# Designing a nanobody against ThiS

The target is the thiamine biosynthesis protein ThiS from Thermoprotei, possibly just one domain of it.

Target sequence: MVIVRIIDESIKEVNLECSNKSSVNLHKLIEILELNNDIEYMVISDGKVLDESEDICRYKKVIVTVLAEGG

Starting nanobody: QVQLQESGGGLEQPGGSLRLSCATSGVDVDFWMIGWYRQAPGKQRELVATFIMGDLIRYADFVEGRFTISRDNAKNTVYLQMNGLRPEDTAVYYCHALDLESNDPDDDEYWGQGTQVTVSS

Computed backbone of the complex, before any changes:
């Protein structure tokens, strides 16, 4: 189980149930969480930005926030 | 321990300016997410502006270029320069810090006490 903290216009927290049968990358996470597909997100764990292909289920906690919105 | 102390709120007229300050201790302003949220009566707390990591900054859409977040690492202080104030900007503004290096979601997030900004028409 991975704790996903979503930092968007508000702060939300969800528990992601992980299976050893499949990985969850950023694209899959966006689908599961029903986030806006038109926004580029980043995932942060252990003080580092994760590659978008990284399996989020390898981590205890991740932070999801917006990458590409104008500053 | 982590402390966040906001100041700089007050009463302004539409089109006016305010500068909010968040004095921090126990926060690593280069490696933590740190910034500003606001909450108007009866509404949910919402993002205004935040440093995400290092110099990466995010502004909420409603800011529309009117606010600028900045920091002074020597003073461990984060600022929000608010220009072009509107009545809908009326809210309590909170400093928010999130330790991105922590794996403990129960002990990684901190809020200040808030500072009131009131913009009367």
């Amino acid at each position: 189980m991975v704790i996903v903290r979503i930092i968007d216009e508000s702060i939300k927290e969800v528990n992601l149930e992980c299976s050893n049968k499949s990985s969850v990358n950023l694209h899959k996470l966006i689908e599961i969480l029903e986030l806006n597909n038109d926004i580029e997100y980043m995932v942060i764990s252990d003080g580092k930005v994760l590659d978008e292909s990284e399996d989020i289920c390898r981590y205890k906690k991740v932070i999801v926030t917006v990458l590409a919105e104008g500053g | 321990q982590v402390q966040l102390q906001e100041s700089g709120g007050g009463l302004e007229q539409p089109g006016g300016s305010l500068r909010l300050s968040c004095a921090t201790s126990g926060v690593d302003v280069d490696f933590w997410m740190i910034g500003w949220y606001r909450q108007a009566p009866g509404k949910q707390r919402e993002l205004v502006a935040t440093f995400i990591m290092g110099d990466l900054i995010r502004y909420a859409d409603f800011v529309e270029g009117r606010f600028t977040i900045s920091r002074d690492n020597a003073k461990n202080t984060v600022y929000l320069q608010m220009n072009g104030l509107r009545p809908e900007d009326t809210a309590v503004y909170y400093c928010h810090a999130l330790d991105l290096e922590s794996n403990d979601p129960d002990d990684d997030e901190y809020w200040g006490q808030g500072t009131q900004v009131t913009v009367s028409s």

The nanobody sits across several target strands and their neighboring loops. Its CDR3 lays L98 on target R5, I7 and I63, and L100 on I44 and I63, while D108 forms salt bridges with target R5 and K61. In CDR2, M53 rests on target I44 and K48, and R58 pairs with D8. Framework residues Y37 and W111 cover target I11.

All structures and outcomes here are computed by a prediction model, and none is measured. Each variant is compared with the template, the best design so far. Numbering is sequential along each chain rather than following an antibody scheme.

## M53Y + R58W + Y59H

Putting M53Y + R58W + Y59H into CDR2 gives a predicted loss. Binder M53 originally touches target I44 and K48, R58 touches D8 and V66, and Y59 has no steady partner. Tryptophan cannot keep the salt bridge to D8, but the variant cannot be placed reliably, so the cause is uncertain.

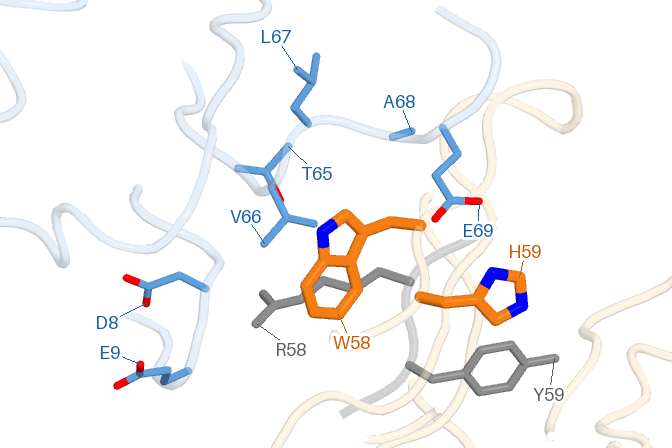
R58W and Y59H near target D8, E9 and V66, with old side chains gray, new ones orange and target residues blue. In every panel, a dashed line is a polar contact in that particular model; only those that persist from model to model count as bonds in the text.

## V29F + W32Y + E101K

V29F + W32Y + E101K is predicted to boost binding and becomes the template. The two CDR1 positions make no steady target contact before or after, and residue 101 only grazes target D46 and G47. Lysine plausibly suits acidic D46 better than glutamate does, though no single mutation can be credited. Meanwhile, binder F31 reaches target G47, M53 trades I44 for V49, and R58 switches its salt bridge from D8 to E69.

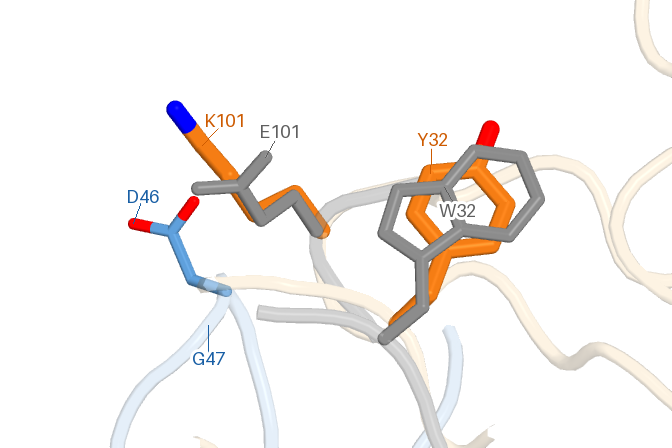
E101K and W32Y, shown with target D46 and G47.

## M33K + R58Y

M33K + R58Y scores far below the template. No dependable pose emerges. Lysine puts a charge where methionine meets hydrophobic target I7, and tyrosine removes the charge that pairs with E69; either could be costly.

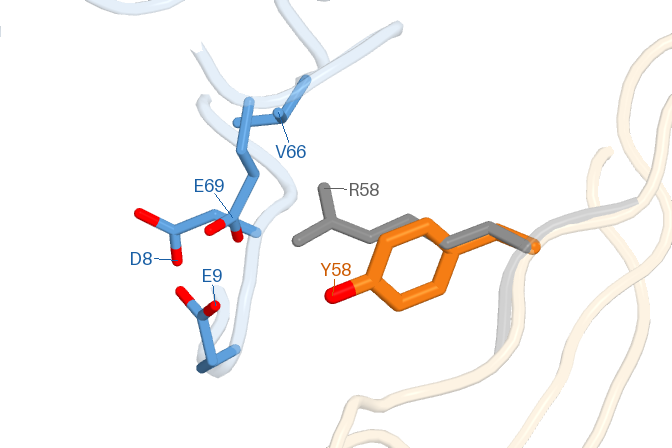
R58Y near target V66 and E69, with the variant laid onto the earlier design's pose.

## M33V

M33V alone makes a poorer predicted binder. Valine still touches target I7, and other contacts appear, including binder L100 with target I63. The contacts do not explain the loss, though a short, branched side chain may fit less well than flexible methionine.

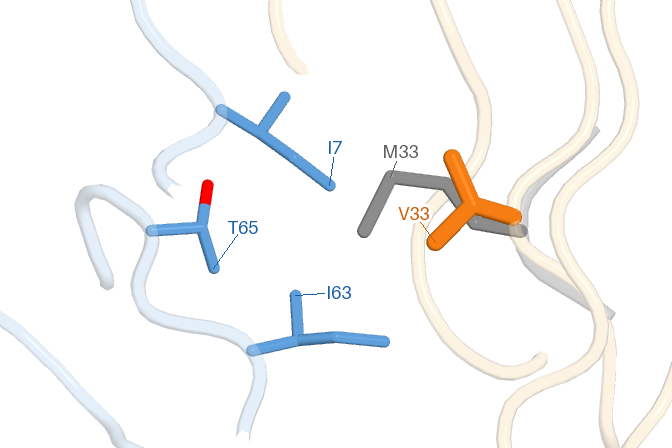
M33V beside target I7, I63 and T65.

## M53D + L100Q

With M53D + L100Q, the predicted loss is large. In the template, M53 lies against target K48 and V49, and L100 against I44. The variant has no trustworthy pose, but two polar replacements probably leave this largely nonpolar surface poorly covered.

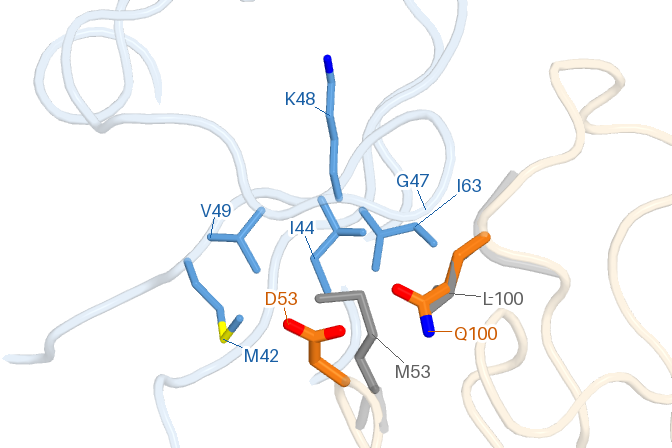
L100Q and M53D around target I44, G47, K48 and V49.

## R58N + K101R + S102I

R58N + K101R + S102I is predicted to diminish binding. Asparagine keeps the contact with target V66 but loses the salt bridge to E69. Binder R101 remains peripheral, I102 retains the backbone hydrogen bond to target K61, and F31 leaves target G47. The lost charge pair is a plausible cause, though it is not isolated.

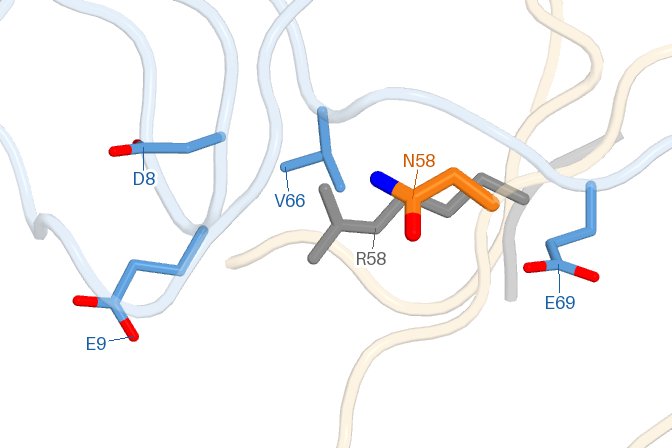
R58N near target V66 and E69.

## M53N + K101Y + P105E

A large predicted loss follows M53N + K101Y + P105E. These mutations replace the methionine on target K48 and V49, the positive charge near D46, and the proline that rests on I3 and hydrogen-bonds to R5 through its backbone. Proline also stiffens a loop, so CDR3 may loosen, but the pose is too uncertain to tell.

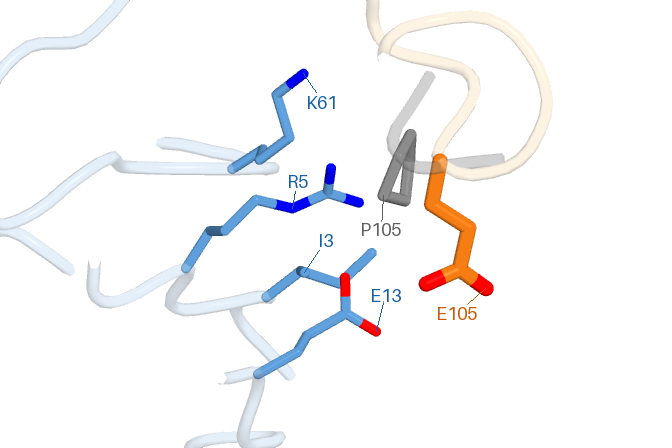
P105E with target I3, R5, E13 and K61.

## R58P

R58P scores below the template. Arginine reaches target V66 and E69, whereas proline only brushes A68 and E69. This single mutation shows that position 58 matters in the model, although proline could disturb the backbone as well as remove reach and charge.

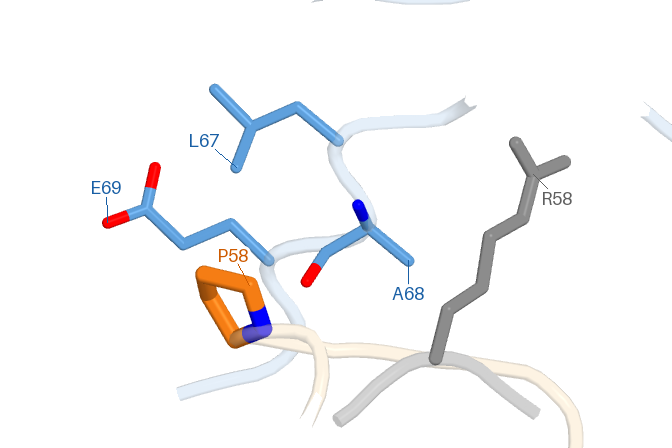
R58P near target A68 and E69, with the old binder laid onto the new pose.

## D99Q + S102Y + P105H

The CDR3 variant D99Q + S102Y + P105H is a poorer predicted binder. Positions 99 and 102 both lose backbone hydrogen bonds to target K61, and H105 gives up the contacts with I3 and R5. Y102 finds target D46 and K60, but this apparently cannot make up for the lost anchors.

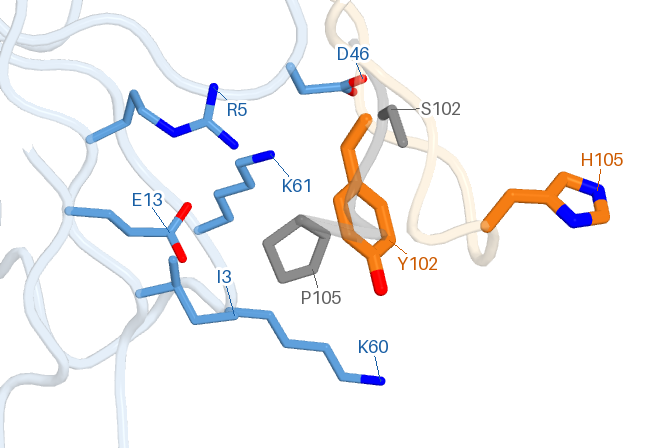
S102Y and P105H with target I3, R5, D46, K60 and K61.

## I52L + R58G

I52L + R58G is predicted to diminish binding sharply. The template's I52 touches target T65, while R58 engages V66 and E69, and the variant yields no reliable pose. Deleting the arginine side chain seems more disruptive than exchanging two similar hydrophobic residues, but their effects are not separated.

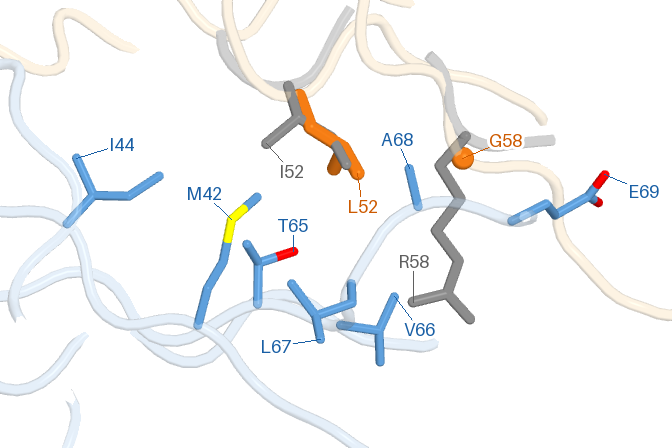
I52L and R58G near target T65, V66 and E69.

## N103Q

N103Q brings a predicted gain and is carried forward. In the template, asparagine scarcely reaches target K60 and K61. Glutamine hydrogen-bonds to target S45 and the backbone of K60, suggesting that one extra methylene brings the same amide group within range. Binder K101 also settles onto target G47, while M53 leaves V49.

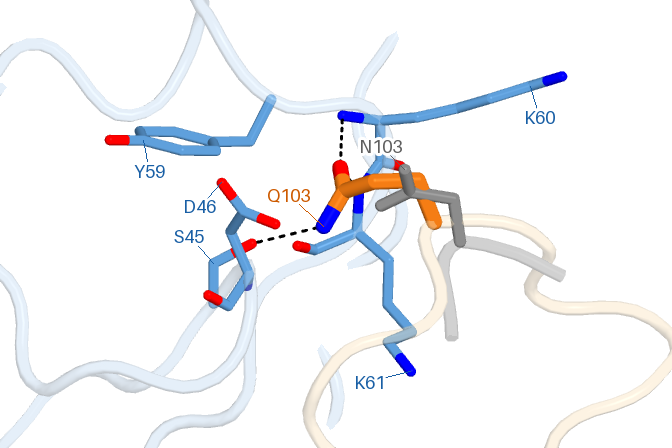
N103Q among target S45, K60 and K61.

## L98R + K101E

L98R + K101E falls far below the template's score. Leucine lies against target R5 and I63, whereas arginine loses that packing and brings a like charge close to R5. At 101, glutamate moves the contact from target G47 to acidic D46. Repulsion at both sites is a reasonable explanation, and binder D99 also loses its backbone bond to target K61.

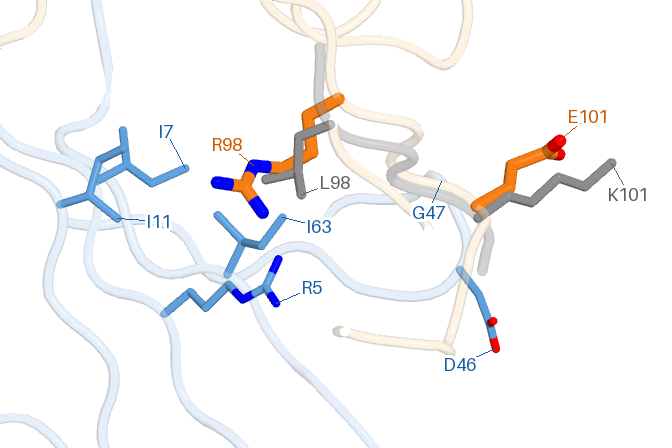
L98R and K101E with target R5, I63, D46 and G47.

## R58F + D108E

For R58F + D108E, the model predicts a large loss. In this template, R58 hydrogen-bonds to the target's I7 backbone and touches D8 and V66; phenylalanine keeps only V66. E108 loses both of aspartate's salt bridges, to target R5 and K61, although binder E109 picks up R5. Keeping the charge at 108 apparently does not preserve the geometry.

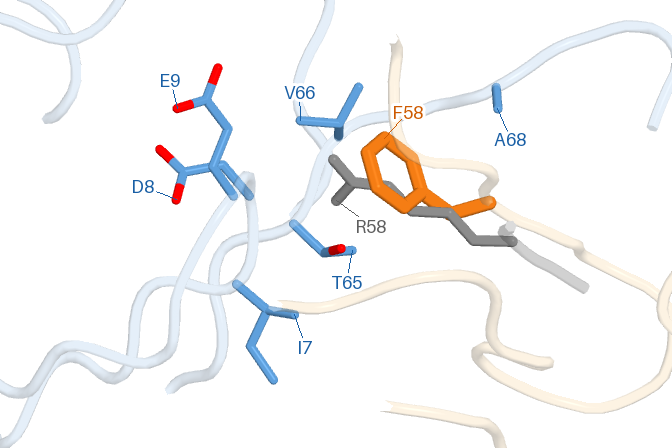
R58F near target I7, D8 and V66.

## L100F + E109Q

L100F + E109Q scores above the template and replaces it. Phenylalanine keeps the contact with target I44 and the backbone hydrogen bonds with D46 and G47, and adds packing against G47. Glycine has no side chain, so it may offer a flat surface for the ring. Position 109 stays marginal, near target R5 and I11. Elsewhere, binder M33 moves from target I7 to I44 and I63, and Y37 gains S10, while F31 and H96 lose contacts.

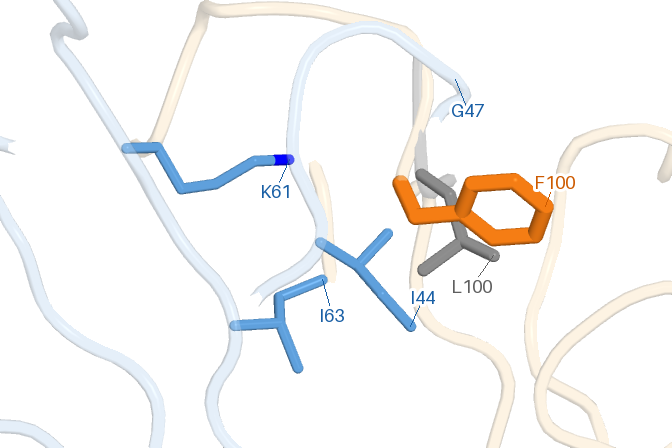
L100F with target I44, G47 and I63.

## L56R + F100L

L56R + F100L produces a predicted loss. Arginine touches target M42 just as leucine does, but L100 gives up the packing on G47, and the accompanying shifts at binder F31, M33, Y37 and H96 all reverse. Since Q109 remains, those shifts appear to follow the phenylalanine. L56R may still contribute to the loss.

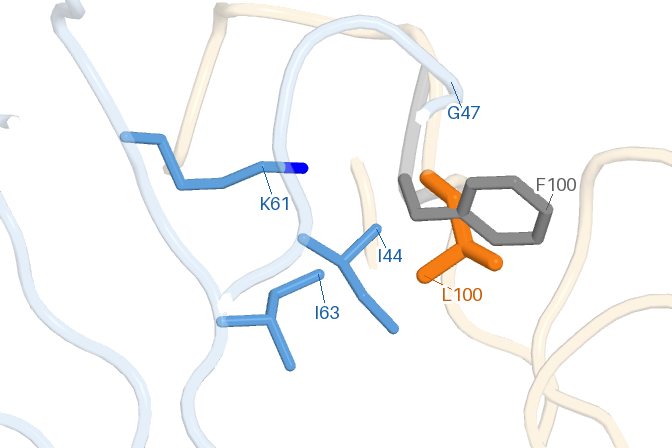
F100L with target I44, G47 and I63.

## R58F + D108E with F100 and Q109

On the updated template, R58F + D108E is a much poorer predicted binder. F58 again retains only target V66, and E108 has no steady partner. Binder Q103 also loses its packing on target K60, and P105 its backbone bond to R5, suggesting that the disturbance spreads along CDR3.

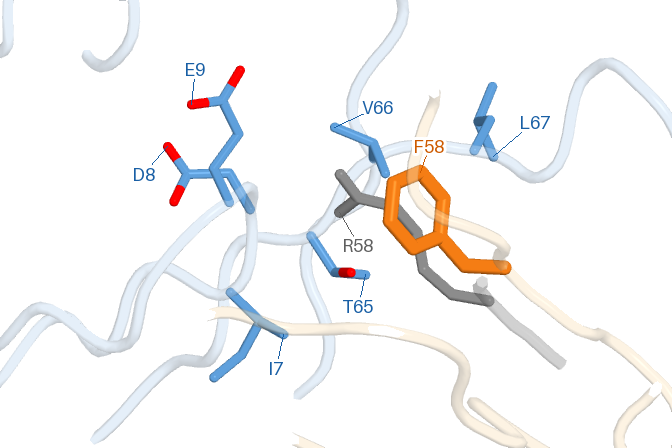
R58F beside target I7, D8 and V66.

## The overall best design

The best design carries V29F + W32Y + L100F + E101K + N103Q + E109Q. It scores far above the start, and its interface is predicted with confidence.

Final nanobody: QVQLQESGGGLEQPGGSLRLSCATSGVDFDFYMIGWYRQAPGKQRELVATFIMGDLIRYADFVEGRFTISRDNAKNTVYLQMNGLRPEDTAVYYCHALDFKSQDPDDDQYWGQGTQVTVSS

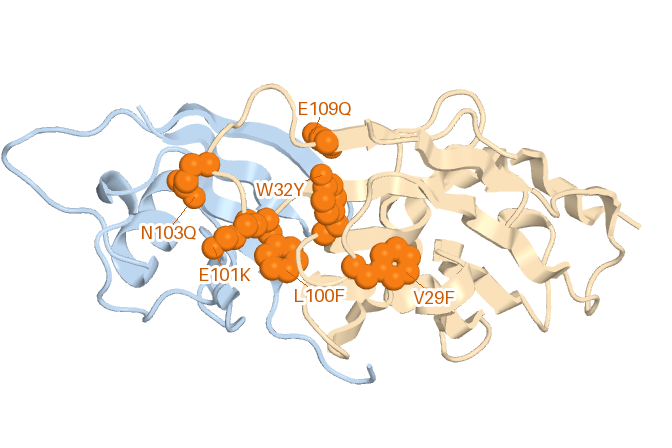
The whole final complex, with the target pale blue, the binder pale orange and side chains that differ from the start as orange spheres.

## What this target wants

The predictions favor a nonpolar core over target I44, I63 and G47, built from binder M33, M53, L98 and an aromatic F100, with framework Y37 and W111 covering target I11. CDR3 is anchored by backbone hydrogen bonds from positions 99, 100, 102 and 105 to target K61, D46, G47 and R5.

Around that core, they favor polar side chains of suitable length and charge. Binder Q103 reaches target S45 and the K60 backbone, K101 forms a salt bridge with D46 in the final model, and D108 pairs with R5 and K61. Arginine is preferred at 58, near target D8 and V66, as every variant replacing it scores lower.

The predictions disfavor shortening M33 to valine, putting polar or charged residues in the core, placing like charges beside target R5 or D46, and replacing P105 or D108. Only M33V, R58P and N103Q are tested alone, so the other preferences are inferred from combined mutations.